Mutating a nanobody against a ribosomal protein domain

The target is the ribosomal protein eL8/eL30/eS12/Gadd45 domain-containing protein from a Thermotogota bacterium.

Target sequence: MKMCGKTERFLGLLGLAKRAGKVVWGKDRLKKAIRSRRLRLLLLSSDIGETVERDLIYKAGRRKIYCVRLCGVTKEDLGQALGSPGGISAVGITDRKLAEKIMNVLPRGDEIGA

Starting nanobody, numbered sequentially rather than by an antibody scheme: QVKLEESGGGSVQAGGSLRLSCAASGHDNIFPEIGWFRQVPGKEREGVARIITGSDNTWYADSVRDRFTISQDNAKNTVYLQMNSLKLEDTAIYYCTLSYGNYGYGSEDNYVWGQGTQVTVSS

Folding the sequences together gives this model.
């Protein structure tokens, strides 16, 4: 089974970040935010397509933006948390303090390389 | 460019302690992930421990859990690996690493690697 943990706390903080105006999603908006280095954290849904994932990892890596694929958090889960019924495959966090809180409850694999 | 400076390796008797240091410079992300891999010559590298700096998010391999502690000093941009109760099987070259994320898809290609420091544990 998924050993992700902390999903409810994570989604709650993500909702707070959205209400504070500190999240970005959407393909073009994310690319612009990466280029301008506005992002502190880039989060990818657990079911993101491989091509989109590899592209975002590459772009974020060039800007030294921490980028992680979430464990057990689907496009549907992100869409519900952010009020987007079509689902969301990737979301960026622009605020340092909110990104720091999210990192403490991040539902990801625990090990290096996972 | 990101640069890692490793120190603290050496020789110690089984049951002893060593502390490794990894000073990182040249990064501009608030949350680099810093950790150690170790390698016995002729064997595959294995992850030992890592911390997402600026957070309390740590991980340890089962083989070192409760004996090793990873910690950070953000003022010095330095991460420490305290290695207690050392065993013969802890003998390896220890490599500090830095990354800006981790998915599992060839993620080691995105790591910055230190030069390696030898840890030798003897009876």
């Amino acid at each position: 089974m998924k050993m992700c943990g902390k999903t409810e706390r994570f989604l709650g903080l993500l909702g707070l970040a959205k209400r504070a105006g500190k999240v970005v999603w959407g393909k073009d908006r994310l690319k612009k935010a990466i280029r301008s280095r506005r992002l502190r954290l880039l989060l990818l849904s657990s079911d993101i397509g491989e091509t989109v994932e590899r592209d975002l990892i590459y772009k974020a890596g060039r800007r030294k933006i921490y980028c992680v694929r979430l464990c057990g958090v689907t496009k549907e889960d992100l869409g519900q948390a952010l009020g987007s019924p079509g689902g969301i495959s990737a979301v960026g966090i622009t605020d340092r303090k909110l990104a720091e809180k999210i990192m403490n409850v991040l539902p990801r694999g625990d090990e290096i390389g996972a | 460019q990101v640069k890692l400076e490793e120190s603290g390796g050496g020789s110690v008797q089984a049951g002893g302690s060593l502390r490794l240091s990894c000073a990182a410079s040249g990064h501009d992300n608030i949350f680099p992930e810093i950790g150690w891999f170790r390698q016995v010559p002729g064997k595959e590298r294995e992850g030992v421990a890592r911390i997402i700096t600026g957070s309390d998010n740590t991980w340890y391999a089962d083989s070192v859990r409760d004996r090793f502690t990873i910690s950070q000093d953000n003022a010095k941009n330095t991460v420490y690996l305290q290695m207690n109760s050392l065993k013969l099987e802890d003998t390896a070259i220890y490599y500090c690493t830095l990354s800006y994320g981790n998915y599992g898809y060839g993620s080691e290609d995105n790591y910055v690697w230190g030069q390696g420091t030898q840890v030798t544990v003897s009876s």

All structures and binding outcomes here are computed, not measured, and may be mistaken.

Q: What does Y105W, in the binder's CDR3, do to the starting design?

A: Predicted binding stays about the same, so the start remains the working design. Binder Y105 rests against E53 on a target helix, whereas the larger tryptophan finds no lasting partner. A backbone hydrogen bond between binder N102 and target C67 also goes, at no evident cost.

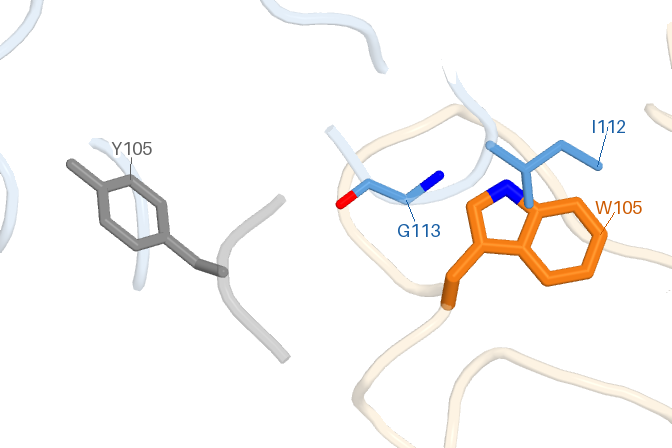
Y105W near target I112 and G113, with the old binder laid onto the new pose, the old side chain gray, the new one orange and target residues blue. Here and below, any dashes link polar atoms that lie close in one sampled model; the text goes by what most predictions agree on, which may be fewer bonds.

Q: How does I52L/G101L/N102L fare, with one leucine in CDR2 and two in CDR3?

A: It is a far poorer predicted binder and is dropped. In the working design, I52 lies against target Y66 and M103, G101 grazes target Y66 and C67, and N102 pairs with the target backbone at C67. The mutant cannot be placed reliably on the target. Crowding beside the target strand is plausible, but no single leucine can be blamed.

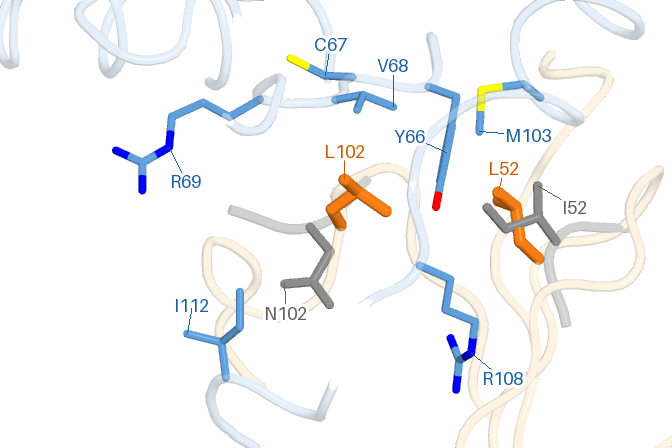
N102L and I52L with target Y66, C67, M103 and R108.

Q: What comes of adding a methyl group in CDR2 with S55T?

A: The mutant is predicted to bind better and becomes the working design. Serine brushes M103 and N104 on a target helix, and threonine also just reaches E100. Elsewhere, binder N102 gains a hydrogen bond to the target's R69 backbone, while binder Y105 and Y111 lose contacts. These mixed changes do not clearly explain the gain.

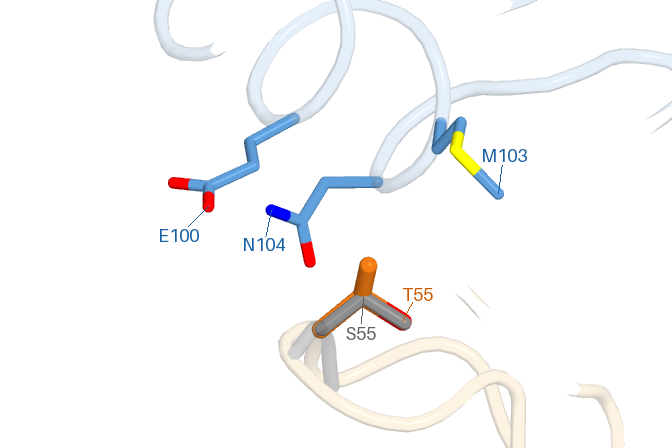
S55T beside target E100, M103 and N104.

Q: Suppose CDR3 takes an aromatic ring through N102Y. What follows?

A: The calculation disfavors it, and N102 stays. The asparagine sits against target V68 and R108 and hydrogen bonds to the R69 backbone. The tyrosine makes only a main-chain hydrogen bond with target C67, so in this mutant its ring seems to offer nothing for the contacts given up.

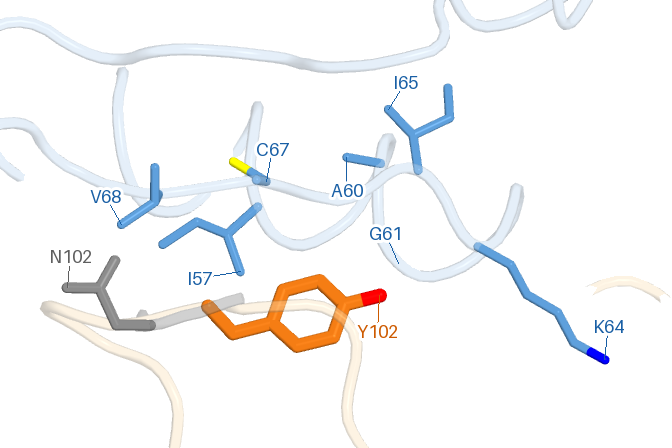
N102Y with target I57, K64, C67 and V68.

Q: And if N102Y comes with two CDR1 mutations, as I30E/P32A/N102Y?

A: This mutant is a better predicted binder, and all three mutations enter the working design. Where I30 only skims target R40 and K64, E30 forms a salt bridge with R37 and leans on K64, an acid suited to a basic patch. Binder A32 lightly meets target Y66, and binder F31 gains target R40 and R96.

Binder Y102 now nestles against target V68, R108, G113 and A114, hydrogen bonding to the A114 backbone. Since N102Y alone is disfavored, the CDR1 pair apparently either outweighs its cost or lets the ring settle differently.

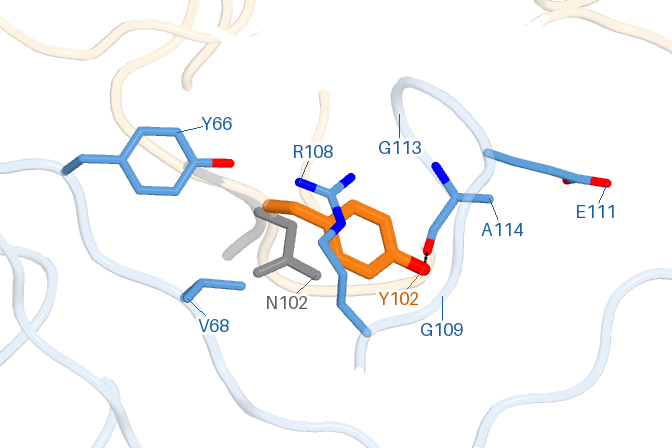
N102Y among target V68, R108, G113 and A114.

Q: G35Y/N57V/Y111Q changes one residue in each CDR. How does it compare?

A: It scores below the working design and is set aside. Binder Y35 gains a firmer contact with target I112, but V57 loses the hydrogen bonds that N57 makes to target M103 and N104, and Q111 gives up the tyrosine's contact with target G113. Binder R50 also lets go of target D110 and I112. The losses plausibly exceed the gain.

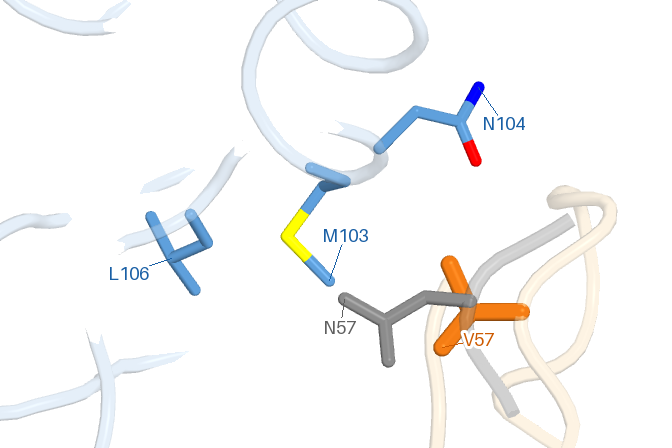
N57V beside target M103, N104 and L106.

Q: What about F31Y/G104F/Y105I, spanning CDR1 and CDR3?

A: It is predicted to bind far worse and is not kept. Binder F31 sits among target R40, Y66, R96, A99, E100 and M103. Tyrosine adds a hydrogen bond to the R96 backbone but no longer presses against R40, R96 or A99. Binder F104 and I105 reach target I57 and R54, while Y102 loses its bond to target A114. Either the added hydroxyl or a reshaped CDR3 could be responsible.

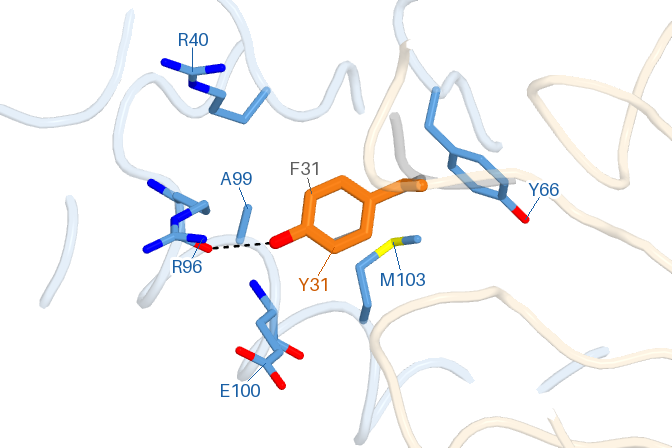
F31Y among target R40, Y66, R96, A99, E100 and M103.

Q: Where does E30V/T55S/Y102L land, again with a mutation in every CDR?

A: It scores far below the working design, which stands. Valine cannot keep the salt bridge to target R37 and lies against R96 instead. Binder S55 holds target M103 but not E100, and L102 leaves the tyrosine's site for target I57 and C67. All three positions give up contacts, so the cost cannot be divided among them.

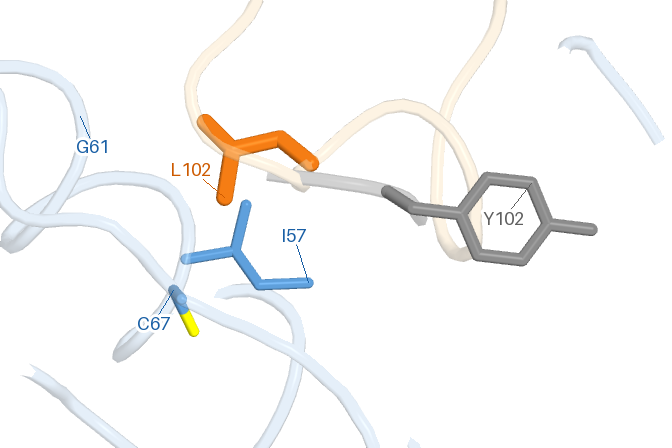
Y102L with target I57, G61 and C67, the old binder laid onto the new pose.

Q: How does the calculation treat G26E/G54N/W59H, in CDR1 and CDR2?

A: It disfavors the mutant, and none of it is carried on. Binder E26 trades a backbone hydrogen bond to target K64 for a salt bridge, and position 54 stays marginal. W59 spreads across target D110, E111 and I112, while the smaller histidine covers only D110. That lost surface may matter, along with hydrogen bonds lost by binder R50 and N57.

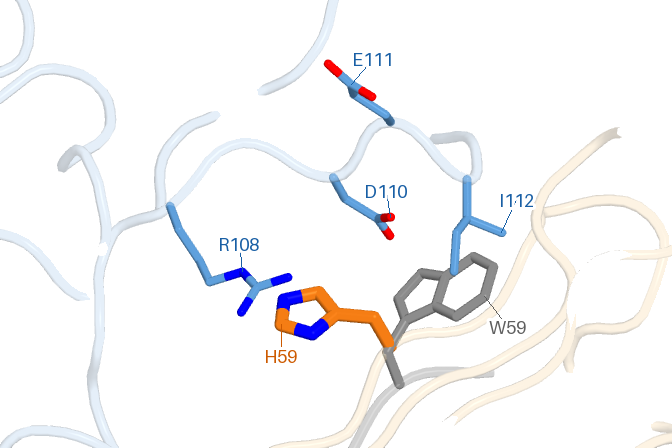
W59H with target R108, D110, E111 and I112.

Q: What happens when Y103F removes a hydroxyl from CDR3?

A: The result is a far poorer predicted binder, so Y103 stays. The tyrosine lies on target I57 and C67, but phenylalanine moves to V68 and R108, and binder F31, R50 and T55 all lose contacts. The hydroxyl has no identified hydrogen bond partner, so the size of the loss is hard to explain. Its polarity may help keep the ring in place.

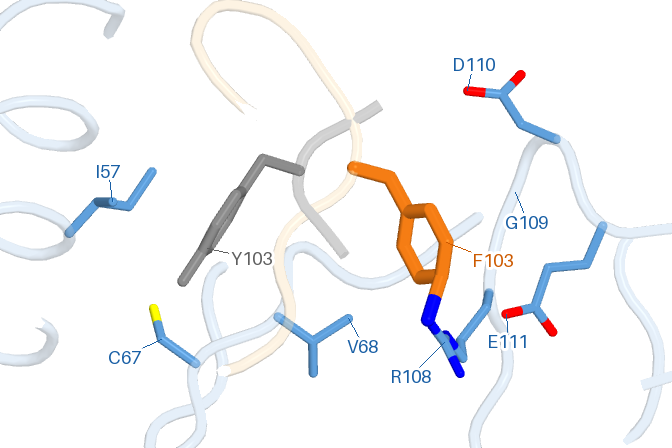
Y103F with target I57, C67, V68 and R108.

Q: Y111R puts a positive charge near the end of CDR3. With what effect?

A: It scores about level with the working design and is not adopted. Tyrosine rests on target G113, while arginine only grazes I112 and G113. Binder F31, R50 and Y102 lose contacts too, a reminder that a missing contact need not change the prediction.

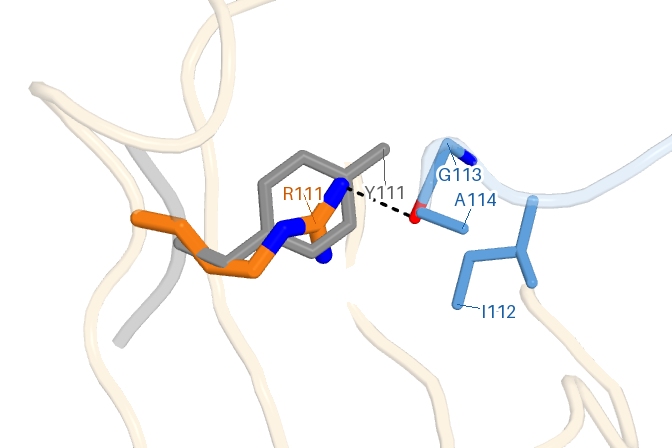
Y111R near target I112, G113 and A114.

Q: What if E30Y swaps an acid for a ring in CDR1?

A: The calculation strongly disfavors it, and E30 is retained. The ring abandons target R37 and K64 for R96, and the neighboring binder F31 loses its own contact with R96. The mutant carrying V30 shows the same pattern, which suggests that glutamate suits the basic patch and leaves F31 room to settle.

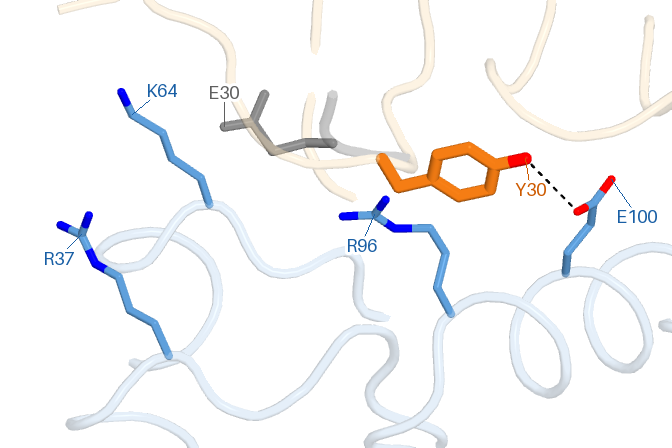
E30Y with target R37, K64, R96 and E100.

Q: How does the CDR3 mutation Y102L do on its own?

A: It is predicted to bind worse, so tyrosine remains. Leucine keeps target V68 but misses R108, G113 and A114, and the salt bridge from binder E33 to target R108 disappears. In this background, the longer ring with its polar tip seems to help hold the target's C-terminal tail.

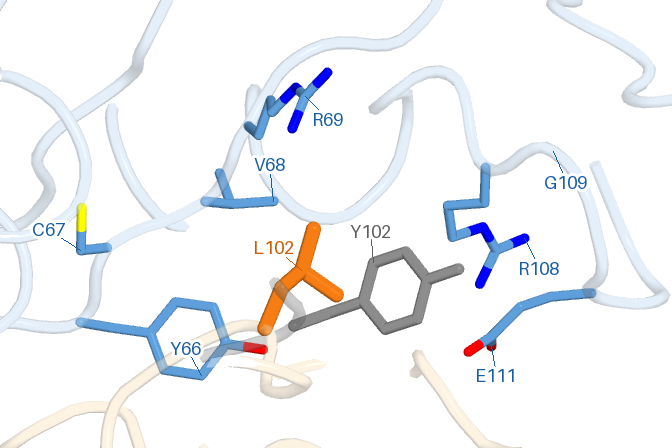
Y102L with target V68, R69, R108 and G109.

Q: What does N110Y, further along CDR3, do?

A: The mutant scores above the working design and replaces it. Asparagine has no lasting contact here, whereas tyrosine reaches I57 on a target helix. Covering that hydrophobic side chain with a ring probably accounts for the gain, even though binder Y102 loses its hold on target A114.

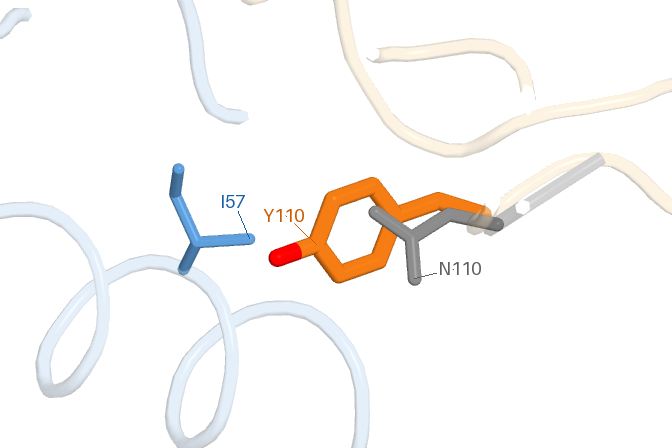
N110Y beside target I57.

Q: How about T55N/G101N/E108S, across CDR2 and CDR3?

A: It is a much poorer predicted binder and is discarded. N55 meets target M103 more loosely than threonine does, N101 presses against target I57 and C67, and S108 loses a faint touch on target G113. The binder shifts, and its E33 loses both target Y66 and R108. Both mutants that replace G101 fare badly, hinting at limited room, though neither isolates that position.

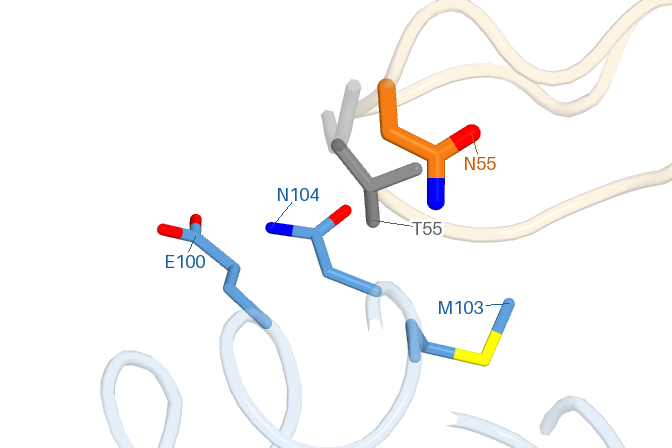
T55N beside target E100, M103 and N104.

Q: What is the effect of D56Y in CDR2?

A: Predicted binding is essentially unchanged, and D56 is kept. Both residues hydrogen bond to target N104 through their backbone, a bond that needs no particular side-chain group. The ring adds some contact with N104, to no evident benefit.

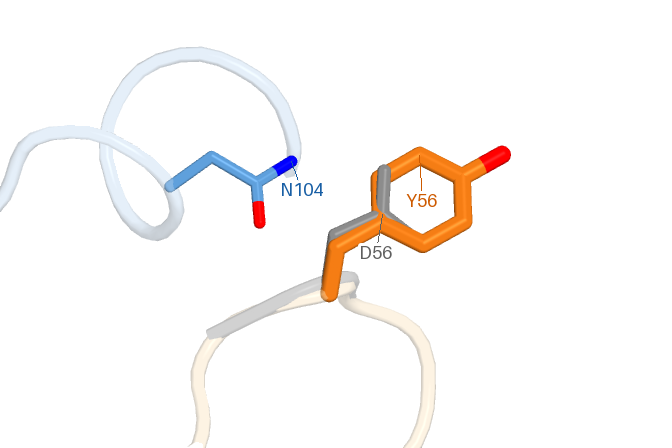
D56Y beside target N104.

Q: Where does N29Y/Y102L/Y103G, in CDR1 and CDR3, come out?

A: It scores far below the working design and is left behind. Binder Y102 and Y103 together hydrogen bond to the target strand at C67 and R69 and cover I57, V68, R108 and G109. Afterwards L102 holds only target I57, and G103 has no steady partner. Position 29 also loses its backbone bond to target R96. Loss of the grip on the strand is a likely cause.

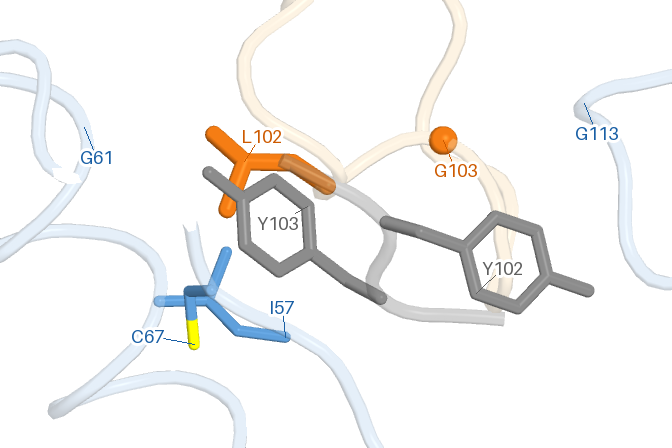
Y102L and Y103G with target I57, G61, C67 and G113, the old binder laid onto the new pose.

Q: What does N29F do as a lone mutation in CDR1?

A: The calculation has no clear preference, so N29 stays. Its backbone hydrogen bond to target R96 goes and the ring finds no partner, but binder E30 gains a salt bridge with target R40, perhaps in compensation. Tolerance of a ring here points toward CDR3 as the source of the previous mutant's loss.

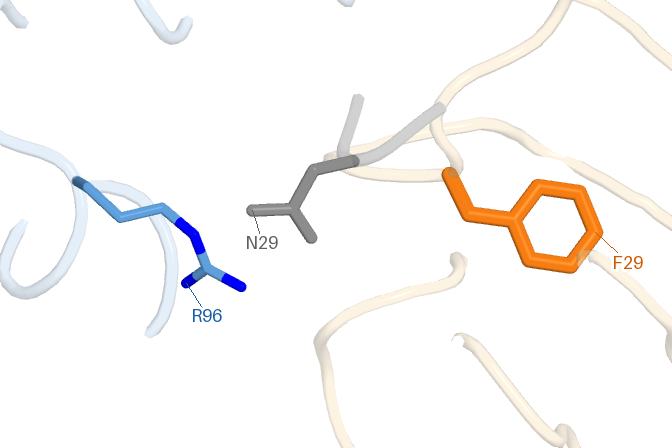
N29F near target R96.

Q: What follows when D56G removes a side chain from CDR2?

A: The mutant is predicted to bind worse and is not taken up. The binder shifts, position 56 loses its bond to target N104, and binder I52 and N57 lose contacts with target Y66 and M103, respectively. New CDR1 contacts with target K64 and R40 do not make up for this. Since tyrosine is tolerated, glycine's flexibility is a likelier cause than the missing charge.

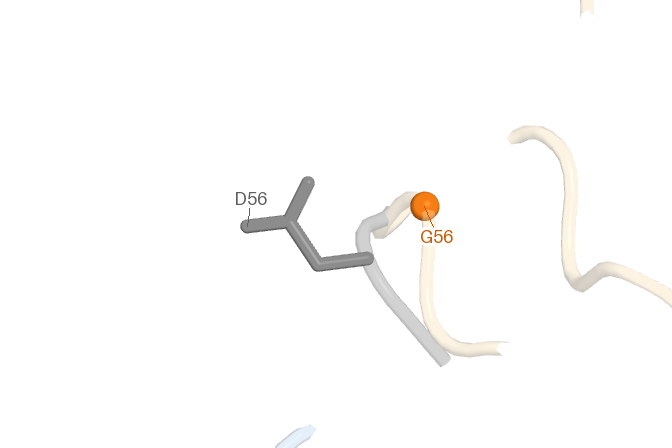
D56G with the old binder laid onto the new pose and no target residue close enough to draw.

The best design overall carries I30E/P32A/S55T/N102Y/N110Y. It is predicted to bind far better than the start, and its interface is modelled with confidence.

Final sequence: QVKLEESGGGSVQAGGSLRLSCAASGHDNEFAEIGWFRQVPGKEREGVARIITGTDNTWYADSVRDRFTISQDNAKNTVYLQMNSLKLEDTAIYYCTLSYGYYGYGSEDYYVWGQGTQVTVSS

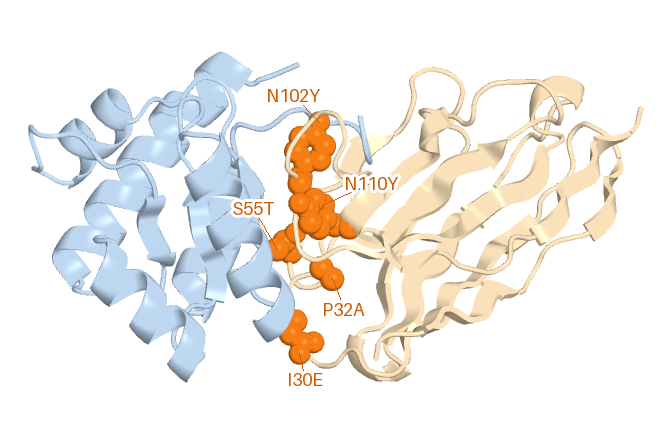
The whole final complex, with the target pale blue, the binder pale orange and side chains that differ from the start as orange spheres.

In CDR3, the predictions favor tyrosines along the target's C67 to R69 strand and the nearby I57. Binder Y102 pairs with the strand's backbone and covers target V68 and R108, though it is favored only in the company of E30 and A32. Y103 appears to need its hydroxyl, and Y110 adds a ring against target I57.

In CDR1, they favor F31 seated among target Y66, A99 and M103, with binder E33 bonded to target Y66 and R108. Position 30 does best as a glutamate by target K64, although its salt bridges come and go and none appears in the final model. In CDR2, threonine is preferred to serine at 55, binder I52 and N57 meet target M103, and the broad W59 covers target D110 to I112. Support for F31, I52, N57 and W59 comes from contacts and combined mutants, and for E33 from contacts alone.

The predictions argue against tyrosine at binder position 30, glycine at 56, leucine at 102, phenylalanine at 103 and, less certainly, added bulk at 101. Rings at 29 and 56, tryptophan at 105 and arginine at 111 are tolerated but bring no predicted gain.